The binder covers a patch of strands and loops on a cupin type-1 domain-containing protein from Acidobacteriota. The patch mixes acidic and basic side chains with nonpolar footholds, notably loop prolines. Every structure and binding effect described here is a computed prediction, not a measurement.

Target sequence: MHRKLLLFTFITLTFTASSFAQRAPSVASKPVVVKTKQQVTDMYRELEKKDGNTNVDIVPQPGTQMRVALFHDTKREGDNFELHDGSDDIYYVLEGKATLYLGGSLSEPKEISPGEWRSKTATGGNQVAIAKGDLIVVPRGTVHQRTVTGKGFSMILIKVFAETAKP

Starting design, a helical minibinder of 88 residues: MASKLDEFSDEEIVDALMNSPSMLAVAERLGVSQEELKEYVREAAKNPDFRAKLDGYYAGDPAARLRAAREGQWLDELADILEEALDE

Predicted complex (target, then binder):
């Protein structure tokens, strides 16, 4: 019974060596970005000064799976319906109100660029009112359209991609 | 109206547009600002010959088109620019 110390030692050494050798935490490949509430506010106030519907990237971070942008709409009516094959959208409303058509199918869909579908018409979706402080997740493959008829609308848009963009 | 982008062929511009991960990356490759690039593409897309080169970039290679859709963070923005040009 006690003569098994050599076997136990061998098993212990083998297990610890295998477990120790192969694992380490990943190393960040991109810098941390922090935008304060005031910085975000200042950014969309600059967009409000421009004509029409505008946007700006909060950070230009090529080679990531995310795009983070601020959008400002002065007025948005009758836009094409959209569907993204390659990305999910997250909306966070900073100011104003909009109506968001969600779901259903594109009628006569056109692929305008790879994975980017548009149509003048869609069927079978639902309309949702959105306002300041609302968060909306629009998974890839979901038909959507944003309508803005009031006194302007600002949001954070986050797009999440399935693959890391090329460097 | 001279642009630095007039120094490139349409094929070179289309290759940059369809084979880069972001609008910034396209602009850097072509040596212009993103604003200059977006304005140039908006005007160029009014030309059917330019649009045909974009539409045909992945012709016969559906796997490459799928990879582009999964990797191209800015292709939604490109689609918006193309729509604006067609709606005028």
């Amino acid at each position: 019974m006690h003569r098994k110390l050599l076997l136990f030692t061998f098993i212990t050494l083998t297990f610890t060596a295998s477990s120790f050798a192969q694992r380490a935490p990943s190393v960040a490949s991109k810098p941390v970005v922090v935008k304060t509430k005031q910085q975000v506010t200042d950014m969309y106030r600059e967009l409000e000064k421009k004509d029409g519907n505008t946007n700006v990237d909060i950070v230009p971070q090529p080679g990531t799976q995310m795009r983070v942008a601020l959008f400002h709409d002065t007025k948005r009516e009758g836009d094409n319906f959209e569907l993204h094959d390659g990305s999910d959208d997250i909306y966070y409303v900073l100011e104003g109100k909009a109506t968001l058509y969600l779901g259903g199918s594109l009628s006569e869909p056109k692929e305008i660029s790879p994975g980017e579908w548009r149509s003048k018409t869609a069927t079978g979706g639902n309309q949702v009112a959105i306002a300041k402080g609302d968060l909306i997740v629009v998974p890839r493959g979901t038909v959507h359209q944003r309508t803005v008829t009031g006194k302007g609308f600002s949001m954070i848009l986050i797009k999440v991609f399935a693959e890391t963009a090329k460097p | 109206m001279a642009s630095k982008l007039d120094e490139f062929s349409d094929e070179e511009i289309v290759d940059a547009l369809m084979n880069s991960p972001s609008m910034l990356a396209v602009a850097e490759r072509l040596g212009v600002s993103q604003e200059e690039l977006k304005e140039y593409v908006r005007e160029a897309a009014k030309n059917p010959d330019f649009r045909a080169k974009l539409d045909g970039y992945y012709a016969g290679d559906p796997a490459a088109r799928l990879r582009a859709a999964r990797e191209g963070q800015w292709l939604d923005e490109l689609a918006d620019i193309l729509e604006e040009a067609l709606d005028e």

Initially, binder helices 1, 4 and 5 gather around target Pro114, while helix 6 lies against target Ile112, Glu116, Arg118 and Lys159. All mutations are in the binder, and the starting design is the first running best.

## Trial 1: positions 21 and 58

The mutation p.Pro21Trp replaces a loop proline resting on target Ala165 and Lys166, and p.Tyr58Ile replaces a helix 4 tyrosine lying against target Pro114. Predicted binding after the pair is greatly reduced. The variant cannot be placed reliably, so its contacts are unknown. Loss of loop rigidity or of aromatic packing against the target proline could be responsible.

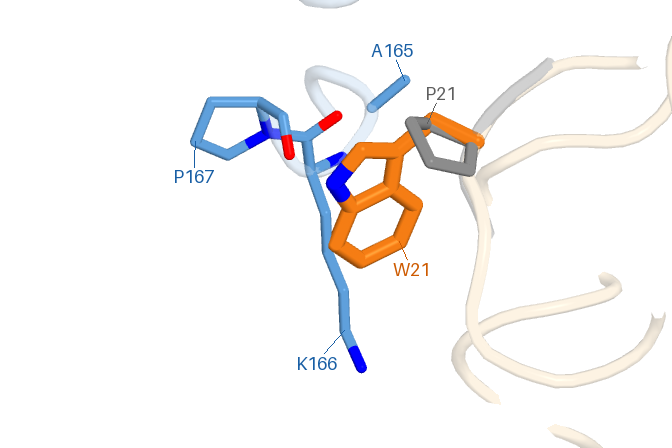
The p.Pro21Trp variant is laid onto the earlier pose near target Ala165, Lys166 and Pro167, with the old side chain gray, the new one orange and target residues blue. In every panel, a dashed line is a polar contact in that particular model; some don't hold up in repeat predictions, and the text doesn't count them.

## Trial 2: positions 22, 76, 79 and 82

Here p.Ser22Thr alters a loop contact with target Pro62, while p.Asp76Phe, p.Ala79Ile and p.Leu82Met alter helix 6. Binder Asp76 forms salt bridges with target Arg118 and Lys159, and binder Ala79 and Leu82 both meet target Ile112. The variant is predicted to hold the target far more loosely than the running best does. No dependable binding arrangement emerges, perhaps because charge pairing is lost and larger side chains crowd the helix face.

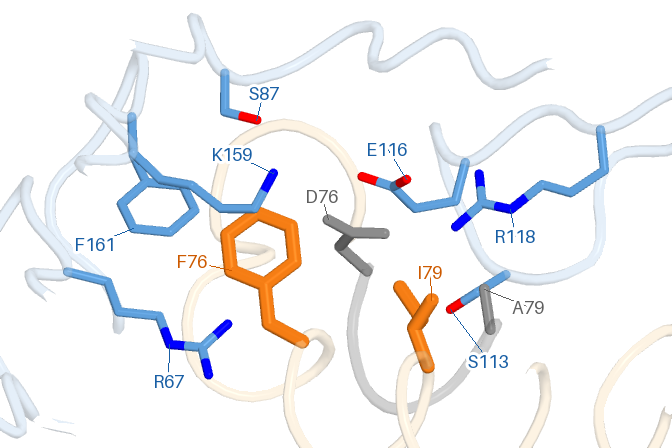
The mutations p.Asp76Phe and p.Ala79Ile are shown with target Glu116, Arg118 and Lys159.

## Trial 3: positions 55 and 73

This trial combines p.Asp55Asn, where helix 4 grazes target Ile112, with p.Gln73Pro, in a loop. The glutamine hydrogen-bonds to the backbone of target Thr64 and lies against target Phe161 and Ala165. The computed verdict is a large loss, with the binder's position uncertain. Proline cannot donate that hydrogen bond and restricts the backbone, either of which may contribute.

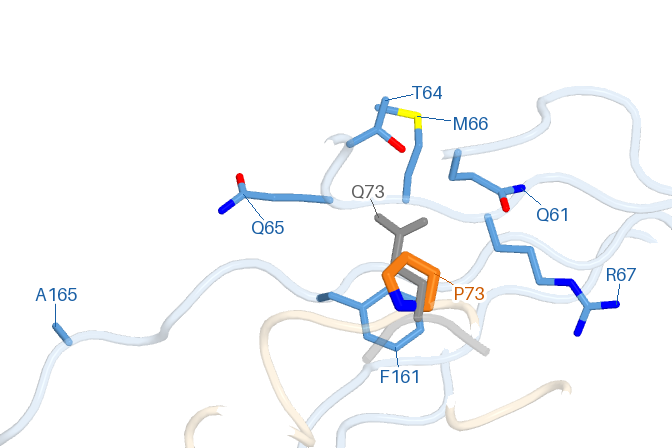
The mutation p.Gln73Pro is shown with target Thr64, Phe161 and Ala165.

## Trial 4: positions 74 and 86

The loop mutation p.Trp74Pro and the helix 6 mutation p.Leu86Glu both replace residues without lasting target contacts. Introduced into the running best, they produce a predicted gain in binding and are carried forward.

Binder Glu86 now forms a salt bridge with target Lys110. Elsewhere, binder Glu77 settles against target Arg67, and binder Asp76 loses its bridge to target Arg118. The new charge pair is a plausible cause, although proline may also help by stiffening the loop.

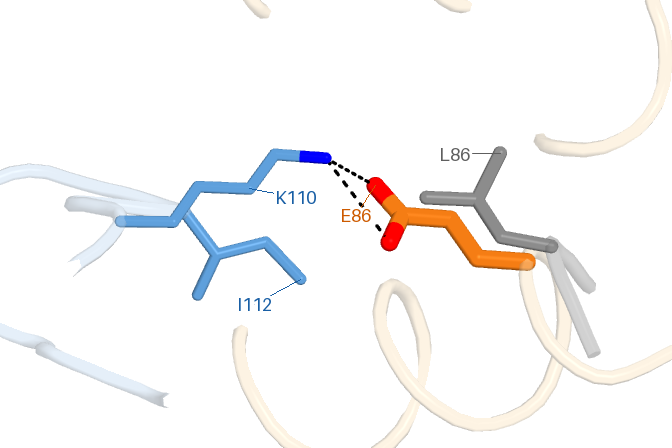
The mutation p.Leu86Glu is shown with target Lys110 and Ile112.

## Trial 5: positions 55 and 80

The mutation p.Asp55Val changes the faint contact with target Ile112. Its partner, p.Asp80Gln, replaces a helix 6 aspartate that pairs with target Arg118 but sits near the like-charged target Glu82. Modelled binding is greatly reduced, and the complex is poorly defined. The salt bridge may be worth more than relief from repulsion, but position 55 could also be responsible.

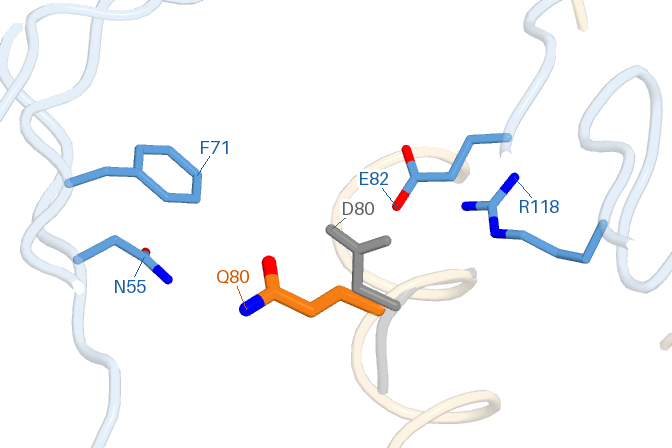
The mutation p.Asp80Gln is shown with target Glu82 and Arg118.

## Trial 6: positions 55, 69, 77 and 86

The mutations are p.Asp55Leu, p.Ala69Ser, p.Glu77Asp and p.Glu86Lys. Binder Asp55 brushes target Ile112, Ala69 of helix 5 meets target Pro114, and Glu77 and Glu86 of helix 6 pair with target Arg67 and Lys110, respectively. The resulting binder is expected to hold on much more loosely than the running best. Its contacts cannot be assigned, but putting a lysine opposite target Lys110 probably turns attraction into repulsion.

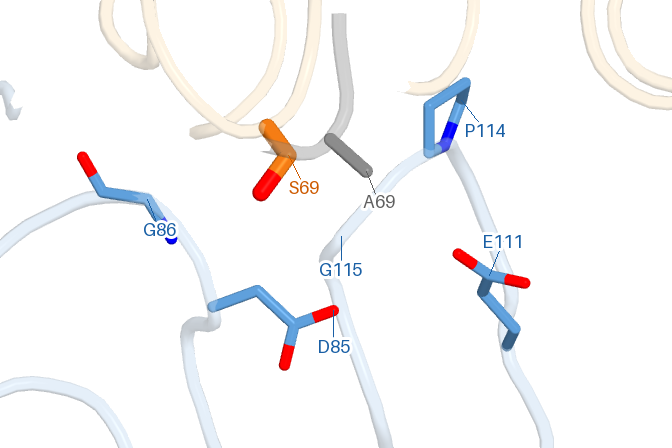
The p.Ala69Ser variant is laid onto the earlier pose near target Pro114 and Gly115.

## Trial 7: positions 25, 73, 75 and 76

This trial introduces p.Ala25Glu, p.Gln73Arg, p.Leu75Pro and p.Asp76Glu. In the running best, Ala25 of helix 2 and Leu75 of the loop have no persistent contacts, and Gln73 only skims the target around Pro114. Binder Asp76 pairs with target Arg67 and rests on target Lys159. The predicted verdict is a gain, and all four mutations are kept.

Binder Glu25 reaches target Pro62, while binder Glu76 hydrogen-bonds to target His84 and bridges to Lys159, despite the target's nearby Glu82 and Glu116. Binder Arg73 and Pro75 make little or no contact, but the intervening Pro74 now meets target Ser113 and Pro114. Longer reach and a reshaped loop may both help.

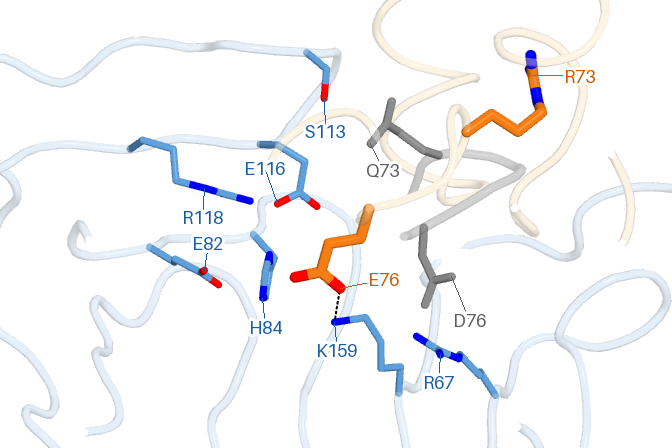
The mutations p.Asp76Glu and p.Gln73Arg are shown with target Arg67, His84, Ser113 and Lys159.

## Trial 8: positions 68 and 73

The mutation p.Ala68Leu enlarges a helix 5 residue seated against target Pro114, and p.Arg73Ser shortens a loop residue that grazes the same proline. Together they produce a large loss in computed binding. Binder Leu68 still meets the proline, but Ser73 has no stable contact, and binder Arg65 loses its packing there. The bulkier leucine may displace its neighbours, although its effect is not isolated.

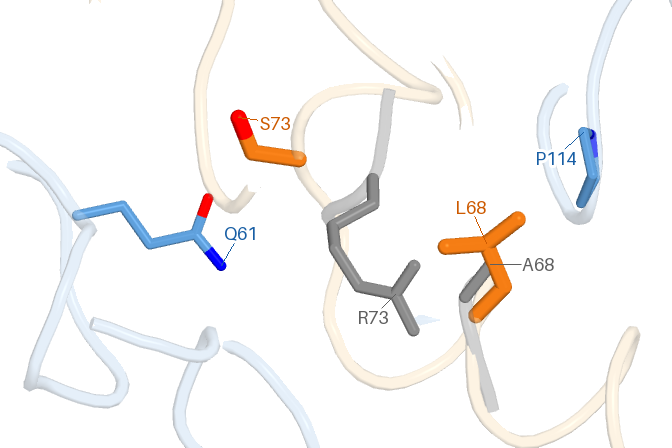
The mutations p.Ala68Leu and p.Arg73Ser are shown with target Gln61 and Pro114.

## Trial 9: positions 65 and 82

Here p.Arg65Ala replaces a helix 5 arginine that bridges to target Glu111 and lies against Pro114, while p.Leu82Tyr replaces the leucine on target Ile112. Predicted binding is sharply reduced. The salt bridge disappears, and both new side chains make only glancing contact. Alanine is short and uncharged, and tyrosine may fit the isoleucine less well than leucine does.

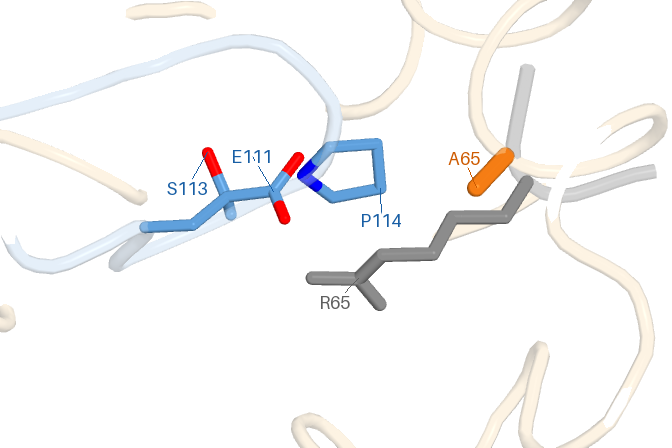
The mutation p.Arg65Ala is shown with target Glu111, Ser113 and Pro114.

## Trial 10: positions 70 and 76

This trial pairs p.Arg70Trp with p.Glu76Ser. Arg70, in binder helix 5, makes backbone-to-backbone hydrogen bonds with target Ala162 and Glu163 and a salt bridge with the latter. Binder Glu76 engages target His84 and Lys159. The variant is predicted to grip far more loosely than the running best and has no trustworthy placement. Neither new side chain can form a salt bridge, which may explain the loss.

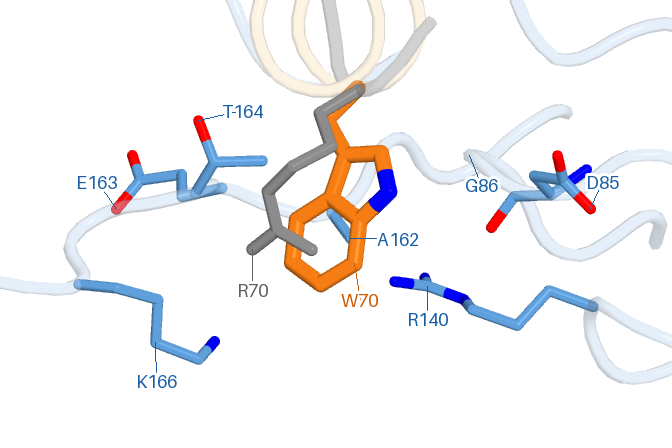
The mutation p.Arg70Trp is shown with target Arg140, Ala162 and Glu163.

## Trial 11: positions 65 and 79

The mutation p.Arg65Ala again replaces the partner of target Glu111 and Pro114, now alongside p.Ala79Val, where helix 6 meets target Glu116. The computed verdict is a loss. Binder Val79 extends its contacts to target Ile112 and Ser113, and binder Ala65 stays against target Pro114 but lacks the salt bridge. The added packing apparently fails to compensate. The milder loss than in trial 9 suggests that valine helps here or that tyrosine hurts there.

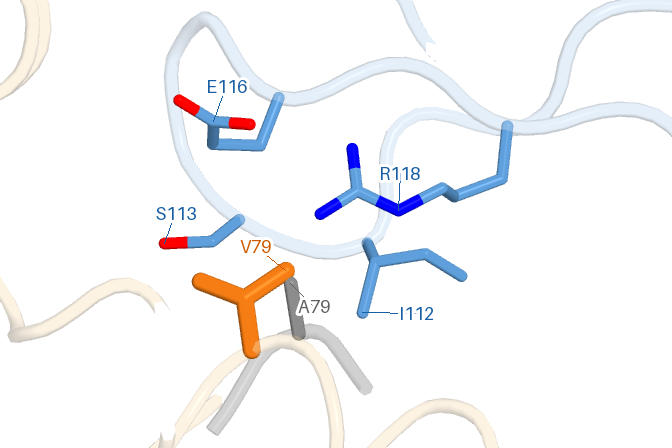
The mutation p.Ala79Val is shown with target Ile112, Ser113 and Glu116.

## Trial 12: positions 70 and 74

The mutation p.Arg70Gly removes the side chain beside target Ala162 and Glu163, and p.Pro74Phe replaces the loop proline on target Ser113 and Pro114. Introduced into the running best, they produce a large predicted loss in binding, leaving the docking geometry unresolved. Both give the backbone more freedom, which could unsettle helix 5 and its loop, and glycine also forfeits the salt bridge.

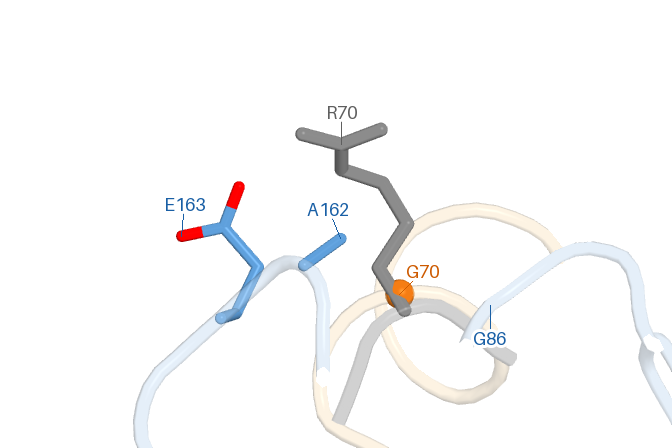
The mutation p.Arg70Gly is shown with target Gly86, Ala162 and Glu163.

## Trial 13: positions 25 and 76

Here p.Glu25Gln neutralizes the residue on target Pro62, and p.Glu76Tyr replaces the partner of target His84 and Lys159. Predicted binding is essentially unchanged, and the running best stays. Binder Gln25 keeps the proline contact, and Tyr76 lies against target Arg67 and Lys159, while some packing around target Pro114 is lost. Aromatic packing and less repulsion from nearby target glutamates may offset the missing salt bridge.

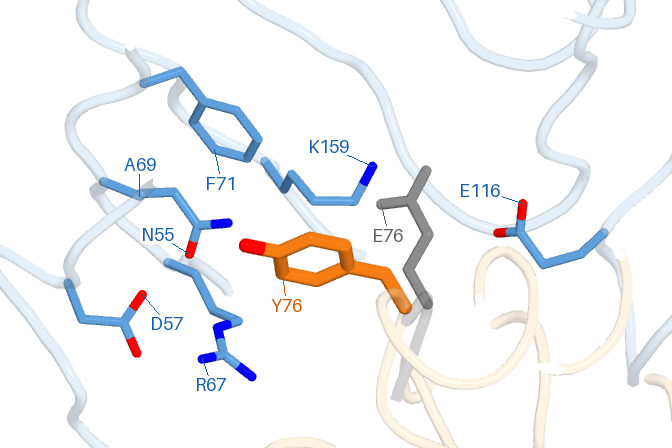
The mutation p.Glu76Tyr is shown with target Arg67, Glu116 and Lys159.

## Trial 14: positions 19 and 65

The mutation p.Asn19His changes a helix 1 residue that currently has no lasting contact, and p.Arg65Lys changes the partner of target Glu111 and Pro114. The binder is predicted to hold the target more tightly than the running best does, and both mutations are carried forward.

Binder His19 remains unengaged, while Lys65 keeps the salt bridge and proline contact and adds packing against target Glu111. Lysine may fit this site more closely, though an indirect contribution from histidine is possible.

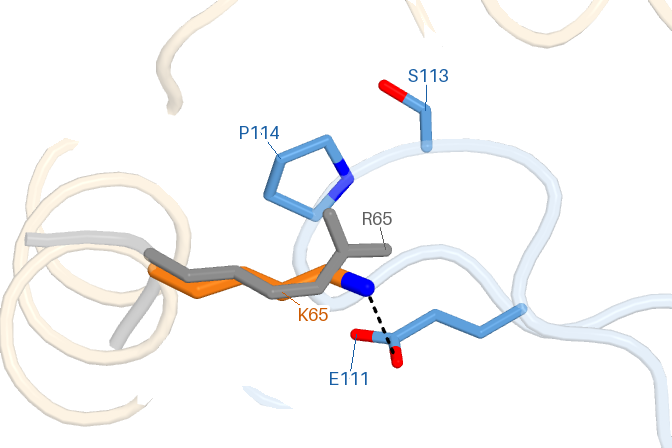
The mutation p.Arg65Lys is shown with target Glu111, Ser113 and Pro114.

## Trial 15: positions 74 and 76

This trial combines p.Pro74Gly, at the loop contact with target Pro114, and p.Glu76Asp, at the bridge to target Lys159. The modelled verdict is a large loss. Binder Asp76 keeps that bridge, but Gly74 only brushes the target. The binder also shifts, with its Pro21 and Ser22 leaving target Pro62. Since earlier running bests accommodate aspartate here, loop flexibility is a reasonable suspect.

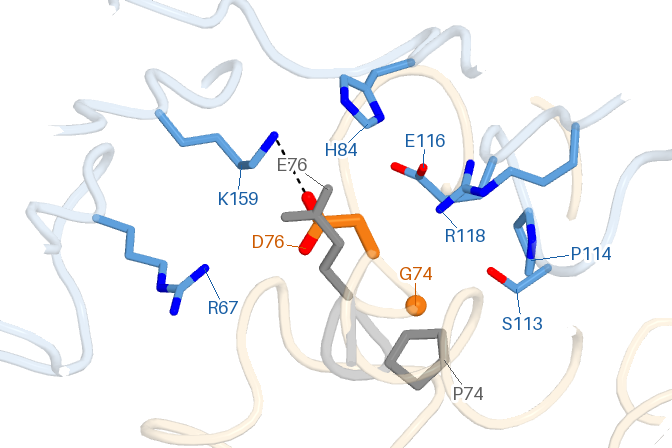
The mutations p.Glu76Asp and p.Pro74Gly are shown with target His84, Pro114, Glu116 and Lys159.

## Trial 16: positions 65, 68, 82 and 86

The mutations are p.Lys65Arg, p.Ala68Glu, p.Leu82Glu and p.Glu86Leu. Binder Lys65 and Glu86 pair with target Glu111 and Lys110, respectively, while binder Ala68 grazes target Pro114 and binder Leu82 covers target Ile112. The set produces a large loss in predicted binding, with no reliable model of the complex. Likely causes include placing carboxylates against nonpolar residues and losing the bridge to target Lys110.

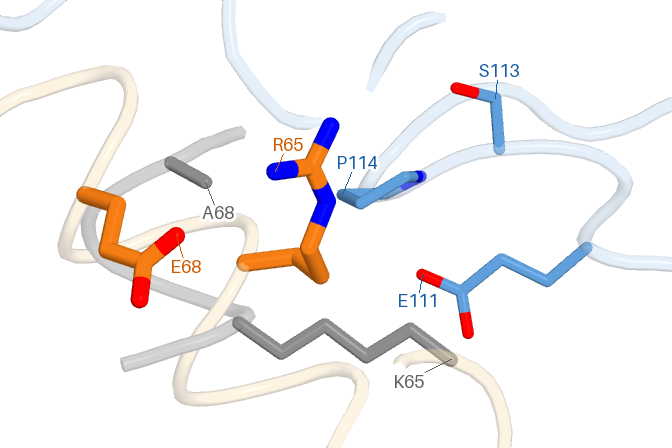
The variant with p.Lys65Arg and p.Ala68Glu is laid onto the earlier pose near target Glu111, Ser113 and Pro114.

## The resulting design and the target's preferences

The overall best is the design from trial 14, which is predicted to bind far better than the start. It carries p.Asn19His, p.Ala25Glu, p.Arg65Lys, p.Gln73Arg, p.Trp74Pro, p.Leu75Pro, p.Asp76Glu and p.Leu86Glu.

Final sequence: MASKLDEFSDEEIVDALMHSPSMLEVAERLGVSQEELKEYVREAAKNPDFRAKLDGYYAGDPAAKLRAAREGRPPEELADILEEAEDE

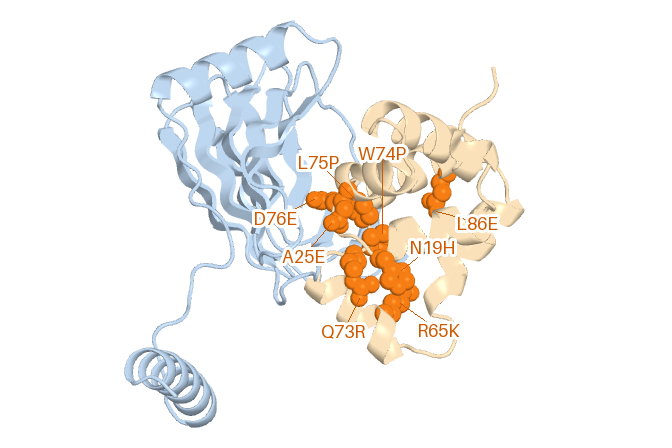
The final complex is shown with the target pale blue, the binder pale orange and the side chains that differ from the start as orange spheres.

Because every trial changes several residues, preferences at single positions are inferences. The predictions favor an acidic face on binder helix 6, with Glu76 opposite target Lys159, Glu77 opposite Arg67, Asp80 and Glu83 opposite Arg118, Glu86 opposite Lys110, and Asp87 opposite Lys120. Position 76 also appears to accept tyrosine. On helix 5 they favor basic residues, with binder Lys65 meeting target Glu111 and binder Arg70 meeting target Glu163.

For packing, they favor binder Tyr58 and a rigid Pro74 against target Pro114, binder Leu82 against target Ile112, and binder Pro21, Ser22 and a glutamate or glutamine at 25 around target Pro62. They disfavor combinations that remove the charge at binder positions 65, 70 or 80, remove or reverse it at 86, enlarge Ala68, put tyrosine or glutamate at 82, or replace the proline at 21 or 74.